Q: The target is a helix-turn-helix domain protein from an unclassified Synechococcus: MRHDLNLLIEKSPESVSPWIPPRELARLLGVTSQTITAYRNDGRFRSSSTRAIKRGQRTDWEYHRQDAIADVRGLV

The starting design is a 74-residue minibinder: MGEEEFSAIVSDDDRRIAEELNDEFPSAAEARAYVRRGLLRDGASEEIAASYAARFARLWRRVLRERRRKRRRR

Predicted starting complex, target first:
Amino acid sequence: MRHDLNLLIEKSPESVSPWIPPRELARLLGVTSQTITAYRNDGRFRSSSTRAIKRGQRTDWEYHRQDAIADVRGLV
Amino acid sequence: MGEEEFSAIVSDDDRRIAEELNDEFPSAAEARAYVRRGLLRDGASEEIAASYAARFARLWRRVLRERRRKRRRR
Repeated sequence: MRHDLNLLIEKSPESVSPWIPPRELARLLGVTSQTITAYRNDGRFRSSSTRAIKRGQRTDWEYHRQDAIADVRGLV
Repeated sequence: MGEEEFSAIVSDDDRRIAEELNDEFPSAAEARAYVRRGLLRDGASEEIAASYAARFARLWRRVLRERRRKRRRR
């Protein structure tokens, strides 16, 4: 059963857009998505590490995978 | 505080969570405490966790009101 092996390899985080939703960022950092939102409200993220996506009347937030992780971990 | 400022403080993902926690908890106080504990476990400061959980509780109550209004619609 090797039909999904190539999909697993091709789904590495580096082969996908660096802009990720809060649930993906939360998984990478081992926290909840609510913690990500709380950190954004507190000003933890640089402006270049976040972006707002309009979806009709709602606004979704995305995070630059590399930069947002660095912001949370204090590596900047 | 307007709708845009409220949306910036609490995300659309939090709306989905508030709908789920309406099913899990009978009161805003219990939902608030649950969210606050999760933030503290994640390493957020007490001030950040309390402030966010209080704002989340407003969203939780809004969801409850919308569900009750739907039930009373004739």

Where do they meet?

A: Mainly along the target helix from Ser33 to Asp42 and the loop before it, with Arg23 and a strand nearby. The structures are all modeled, so every effect on binding is a prediction rather than a measurement.

Q: What happens with binder Arg16 to Gln and Asp42 to Gln?

A: The mutant ranks far lower than the start, with no reliable pose. Binder Asp42, in helix 3, packs against target Val31 and Thr35 and hydrogen-bonds to Thr32 and Thr35. Longer, neutral Gln may fit poorly there, outweighing any relief from removing Arg16's positive charge near target Arg23.

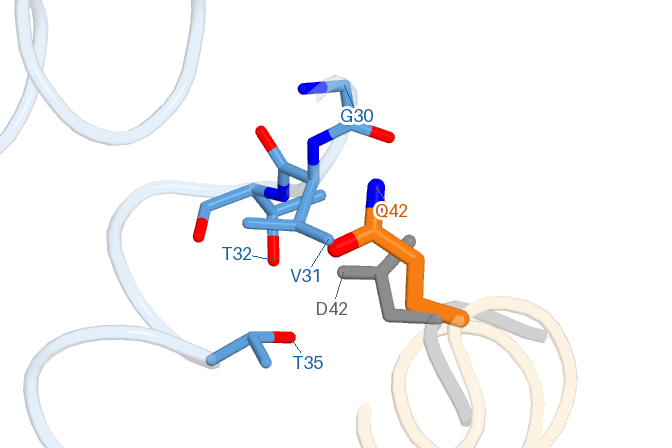
Binder Asp42 to Gln, overlaid on the earlier pose, with the old side chain gray, the new one orange, and target Val31, Thr32 and Thr35 blue. In every panel, a dashed line is a polar contact in that particular model; the text follows the consensus of the predictions, so the two can differ.

Q: And Ile48 to Thr with Phe56 to Leu?

A: Predicted binding is greatly reduced, and the placement is uncertain. In binder helix 4, Ile48 rests against target Asp42 and Phe56 grazes target Gln34. Shrinking both may weaken packing.

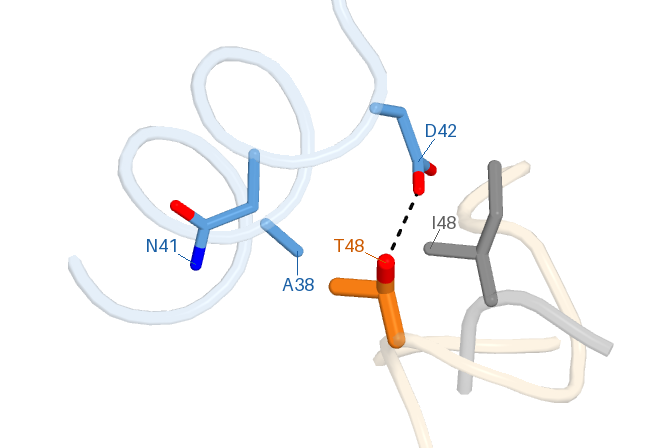
Binder Ile48 to Thr, near target Ala38, Asn41 and Asp42.

Q: What about Phe56 to Ile alone?

A: It is a much poorer predicted binder, without a dependable pose. The light contact with target Gln34 hardly explains that; the ring may support the binder's own fold.

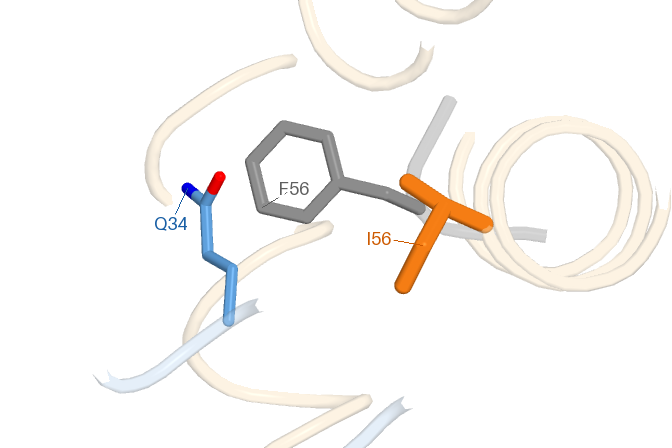
Binder Phe56 to Ile, beside target Gln34.

Q: How does Asp14 to Gln fare?

A: It is predicted to diminish binding sharply, leaving the docking unresolved. Asp14, in helix 2, only brushes target Gln34 and Thr37, but its negative charge may suit nearby target Arg40.

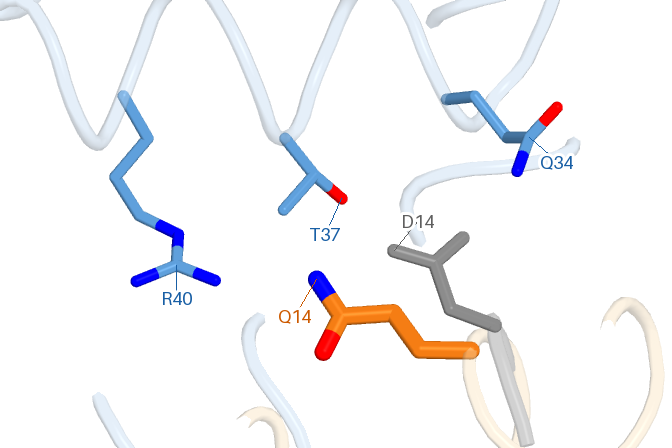
Binder Asp14 to Gln on the earlier pose, with target Gln34, Thr37 and Arg40.

Q: Asp12 to Thr with Ile48 to Met?

A: This ranks lower and cannot be placed reliably. Asp12, in helix 2, has no consistent contact to lose. Flexible Met may pack less well against target Asp42, though neither change is isolated.

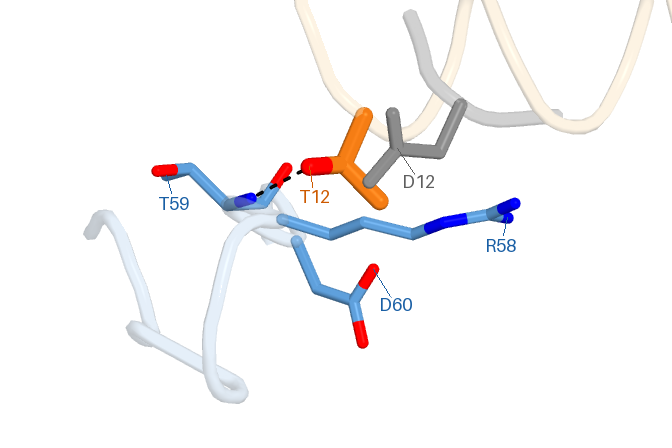
Binder Asp12 to Thr, near target Arg58, Thr59 and Asp60.

Q: Ile9 to Thr with Asp42 to Glu?

A: The pair is predicted to destabilize the complex severely, and no clear pose emerges. Ile9, in helix 1, meets target Asn41 through packing and a backbone hydrogen bond. Glu keeps binder Asp42's charge, but its extra carbon may misalign the bonds to target Thr32 and Thr35.

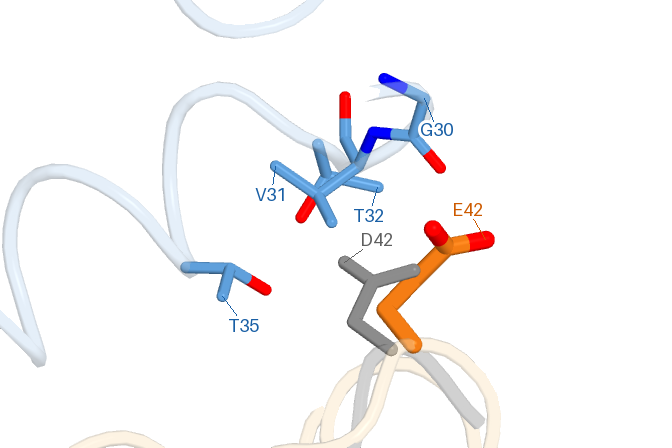
Binder Asp42 to Glu on the earlier pose, with target Val31, Thr32 and Thr35.

Q: What does Ser51 to Lys do?

A: Predicted binding is improved, and this mutant becomes the current lead. Neither residue at this helix 4 position touches the target consistently, so contacts don't explain the gain. Attraction to target Asp42 is one possibility.

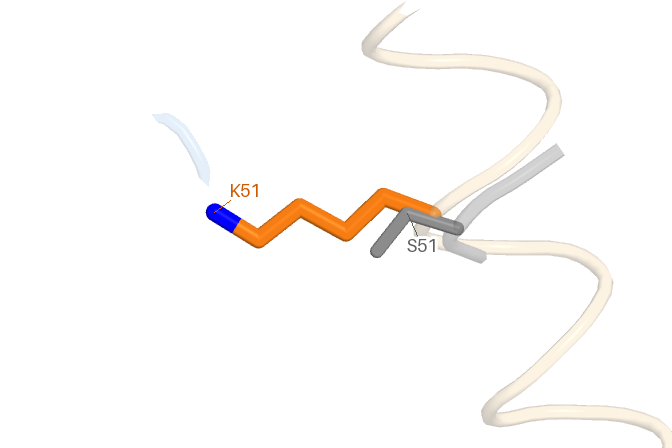
Binder Ser51 to Lys, with no target residue close enough to show.

Q: On that lead, Ser11 to Ala with Asp42 to Asn?

A: It ranks far lower, with its position uncertain. Binder Ser11, in a loop, only skims target Thr37. Asn matches Asp in size but is neutral and swaps an acceptor oxygen for a donor group, which probably disturbs the bonds to target Thr32 and Thr35.

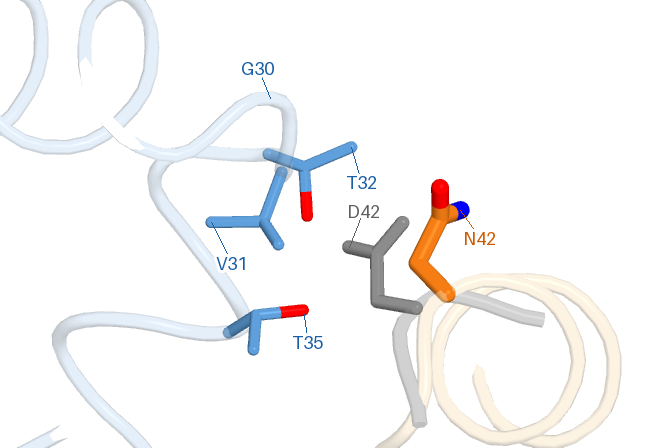
Binder Asp42 to Asn on the earlier pose, with target Val31, Thr32 and Thr35.

Q: Gly2 to Ser with Tyr52 to Arg?

A: Predicted binding is sharply reduced, and no pose is trustworthy. Gly2, in a loop, has no regular partner, whereas Tyr52 in helix 4 lies across target Gln34, Thr37 and Ala38. Replacing that flat ring with a flexible, charged chain is the likelier cause.

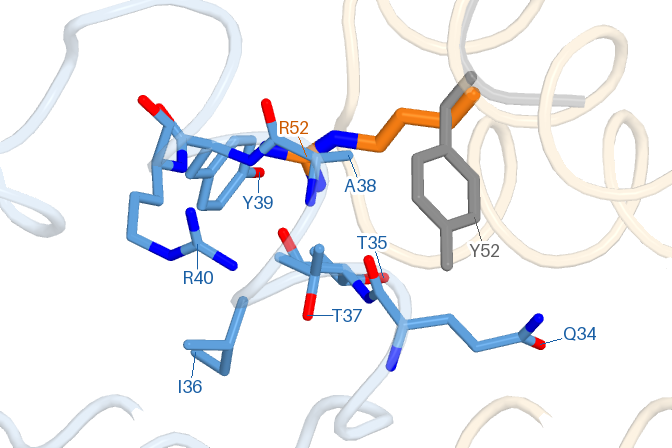
Binder Tyr52 to Arg on the earlier pose, with target Gln34, Thr37 and Ala38.

Q: Asp12 to Gly with Arg16 to Asp?

A: Together they are predicted to boost binding greatly, and both join Lys51 in the current lead. In the previous lead, Asp12 sits near the like charge of target Asp60, and Arg16 has no lasting contact. Now Gly12's backbone hydrogen-bonds to target Arg58 and the backbone of Thr59, while Asp16 forms a salt bridge with Arg58. Both plausibly suit this strand, though their shares can't be separated.

The binder also shifts. Its Asp13 settles against target Pro22, albeit near Asp60, and its Asp14 hydrogen-bonds to target Thr37. Its Ile48 leaves target Ala38 and Asp42, and its Tyr52 leaves Gln34.

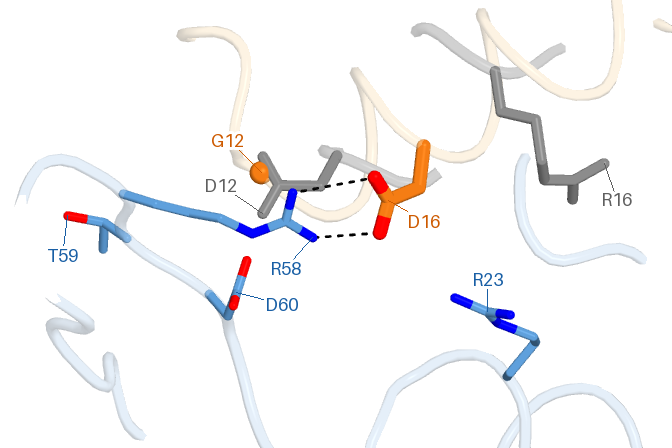
Binder Asp12 to Gly and Arg16 to Asp, with target Arg23, Arg58, Thr59 and Asp60.

Q: What about binder Ile9 to Met with Arg55 to Phe?

A: The mutant ranks higher and becomes the current lead. Ile9 has no steady contact in the shifted pose, while Met9 brushes target Arg40 and Asn41. Position 55, in helix 4, trades a light touch on target Asn41 for one on Thr37, and binder Asp14 stops packing against Thr37. These small differences don't explain the gain.

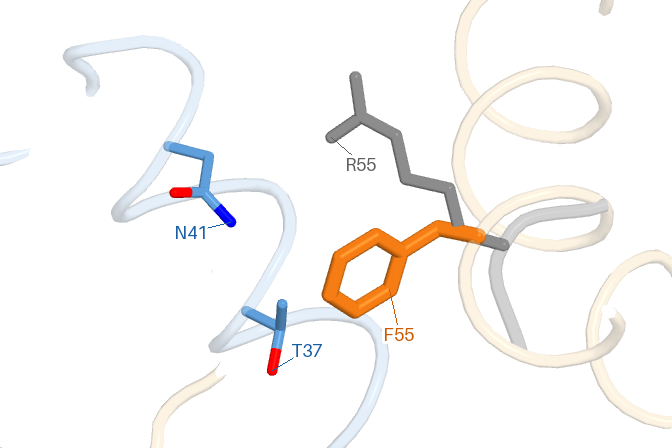
Binder Arg55 to Phe, near target Thr37 and Asn41.

Q: Leu39 to Ser with Phe56 to Leu?

A: This is a far poorer predicted binder, with no settled placement. In the lead, Leu39 of helix 3 covers target Thr35, and Phe56 now packs against target Gln34 and Thr37. Smaller side chains probably leave gaps over that helix.

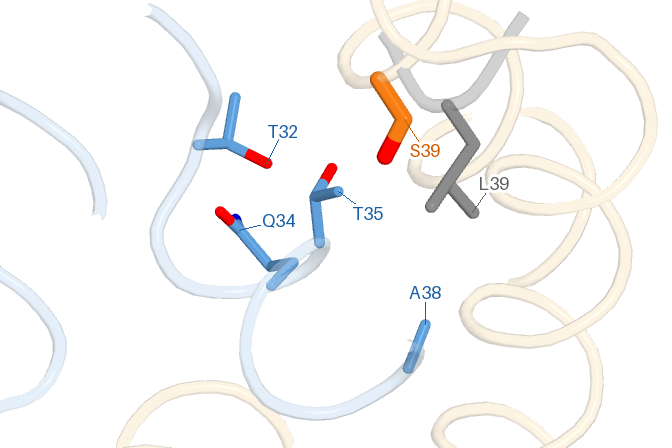
Binder Leu39 to Ser, with target Thr32, Gln34, Thr35 and Ala38.

Q: And Asp13 to Pro?

A: Predicted binding is essentially unchanged, so the lead keeps Asp13. Pro packs against target Pro22 and Asp60 and removes a charge repulsion. However, the hydrogen bonds to target Asp60 and Trp61 go, as does binder Asp14's salt bridge with target Arg40. The effects may cancel.

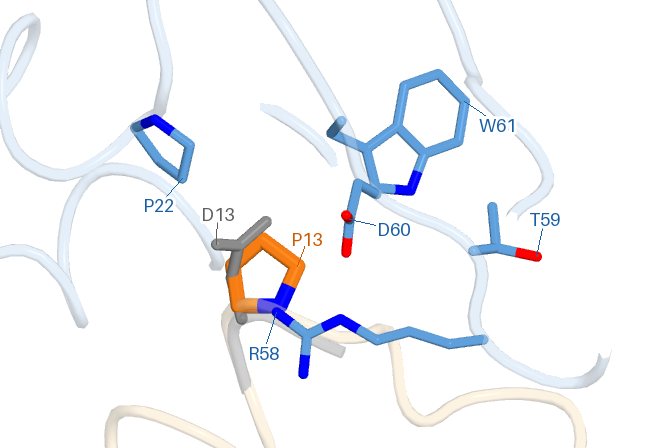
Binder Asp13 to Pro, with target Pro22, Asp60 and Trp61.

Q: Gly12 to Trp with Val35 to Leu?

A: These are predicted to destabilize the complex strongly. Trp12 keeps the bond to target Thr59 and packs against target Arg55, Arg58 and Asp60. Leu35, in helix 3, still touches target Gln34 and adds a backbone hydrogen bond to it. But binder Asp16 loses its salt bridge to Arg58, Asp13 its bond to Asp60, and Ile17 its packing on Gln34, while binder Arg15 nears the positive Arg58. The added bulk seems to displace helix 2.

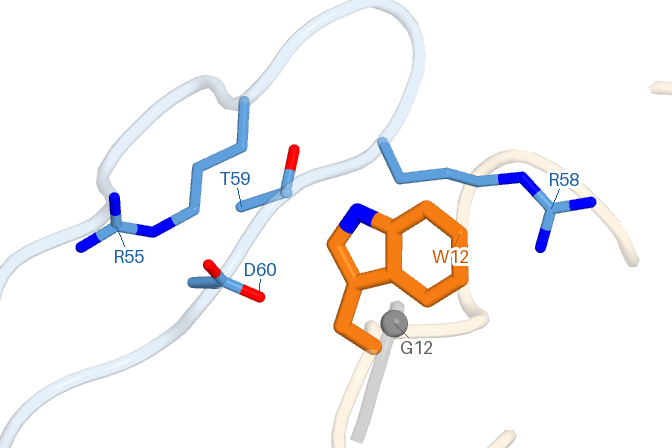
Binder Gly12 to Trp, with target Arg55, Arg58, Thr59 and Asp60.

Q: How does Tyr52 to Gln fare?

A: It ranks lower. In the lead, Tyr52 spans target Thr37, Ala38, Asn41 and Asp42, hydrogen-bonding to the last. Gln keeps the first two contacts and bonds to Asn41, but loses Asp42. A salt bridge that binder Lys51 makes with that same Asp42 in the lead also disappears, suggesting the ring helps hold this patch together.

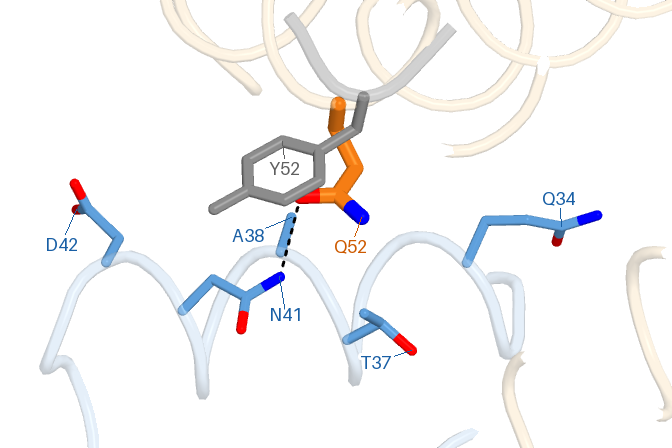
Binder Tyr52 to Gln, with target Thr37, Ala38, Asn41 and Asp42.

Q: Met9 to Thr with Phe55 to Gln?

A: Predicted binding is much reduced. Glancing contacts give way to hydrogen bonds, from Thr9's backbone to target Arg40 and from Gln55 to target Asn41, and some packing is gained elsewhere. Yet binder Asp14 loses its salt bridge with Arg40, and Asp13 loses its backbone bond to target Asp60, along with the repulsion there. The lost bonds may matter more than the new ones.

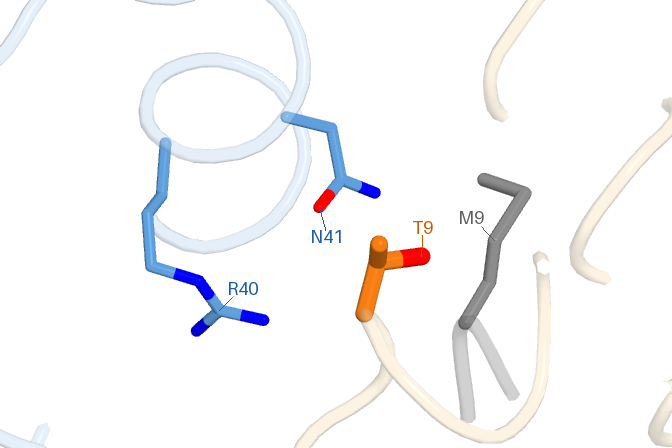
Binder Met9 to Thr, near target Arg40 and Asn41.

Q: Which design ranks highest overall?

A: The one carrying Ile9 to Met, Asp12 to Gly, Arg16 to Asp, Ser51 to Lys and Arg55 to Phe. It is a far better predicted binder than the start, with a confidently modeled interface: MGEEEFSAMVSGDDRDIAEELNDEFPSAAEARAYVRRGLLRDGASEEIAAKYAAFFARLWRRVLRERRRKRRRR

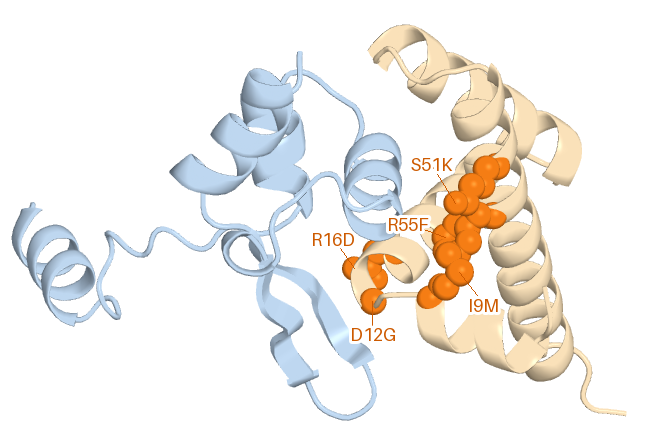
The final complex, target pale blue and binder pale orange, with side chains that differ from the start as orange spheres.

Q: What does this target want from a binder?

A: At the target's Thr32 and Thr35, the predictions favor a short carboxylate, binder Asp42. Mutants with Gln, Glu or Asn there all rank far lower, though each carries a second change.

Along the target helix, they favor hydrophobic packing from binder Ile17, Val35 and Leu39 and aromatic rings at 52 and 56, with Lys51 facing target Asp42. Met9 and Phe55 are favored as a pair.

In binder helix 2, they favor tiny Gly12 against the target strand, Asp or Pro at 13, and acids opposite the target's arginines: Asp14 with Arg40, Asp16 with Arg58 and Glu20 with Arg23.

They argue against losing the rings or Asp14's charge, and probably against bulk or negative charge at position 12. Extra contacts appear to be a poor trade when they cost helix 2 its salt bridges and backbone bonds.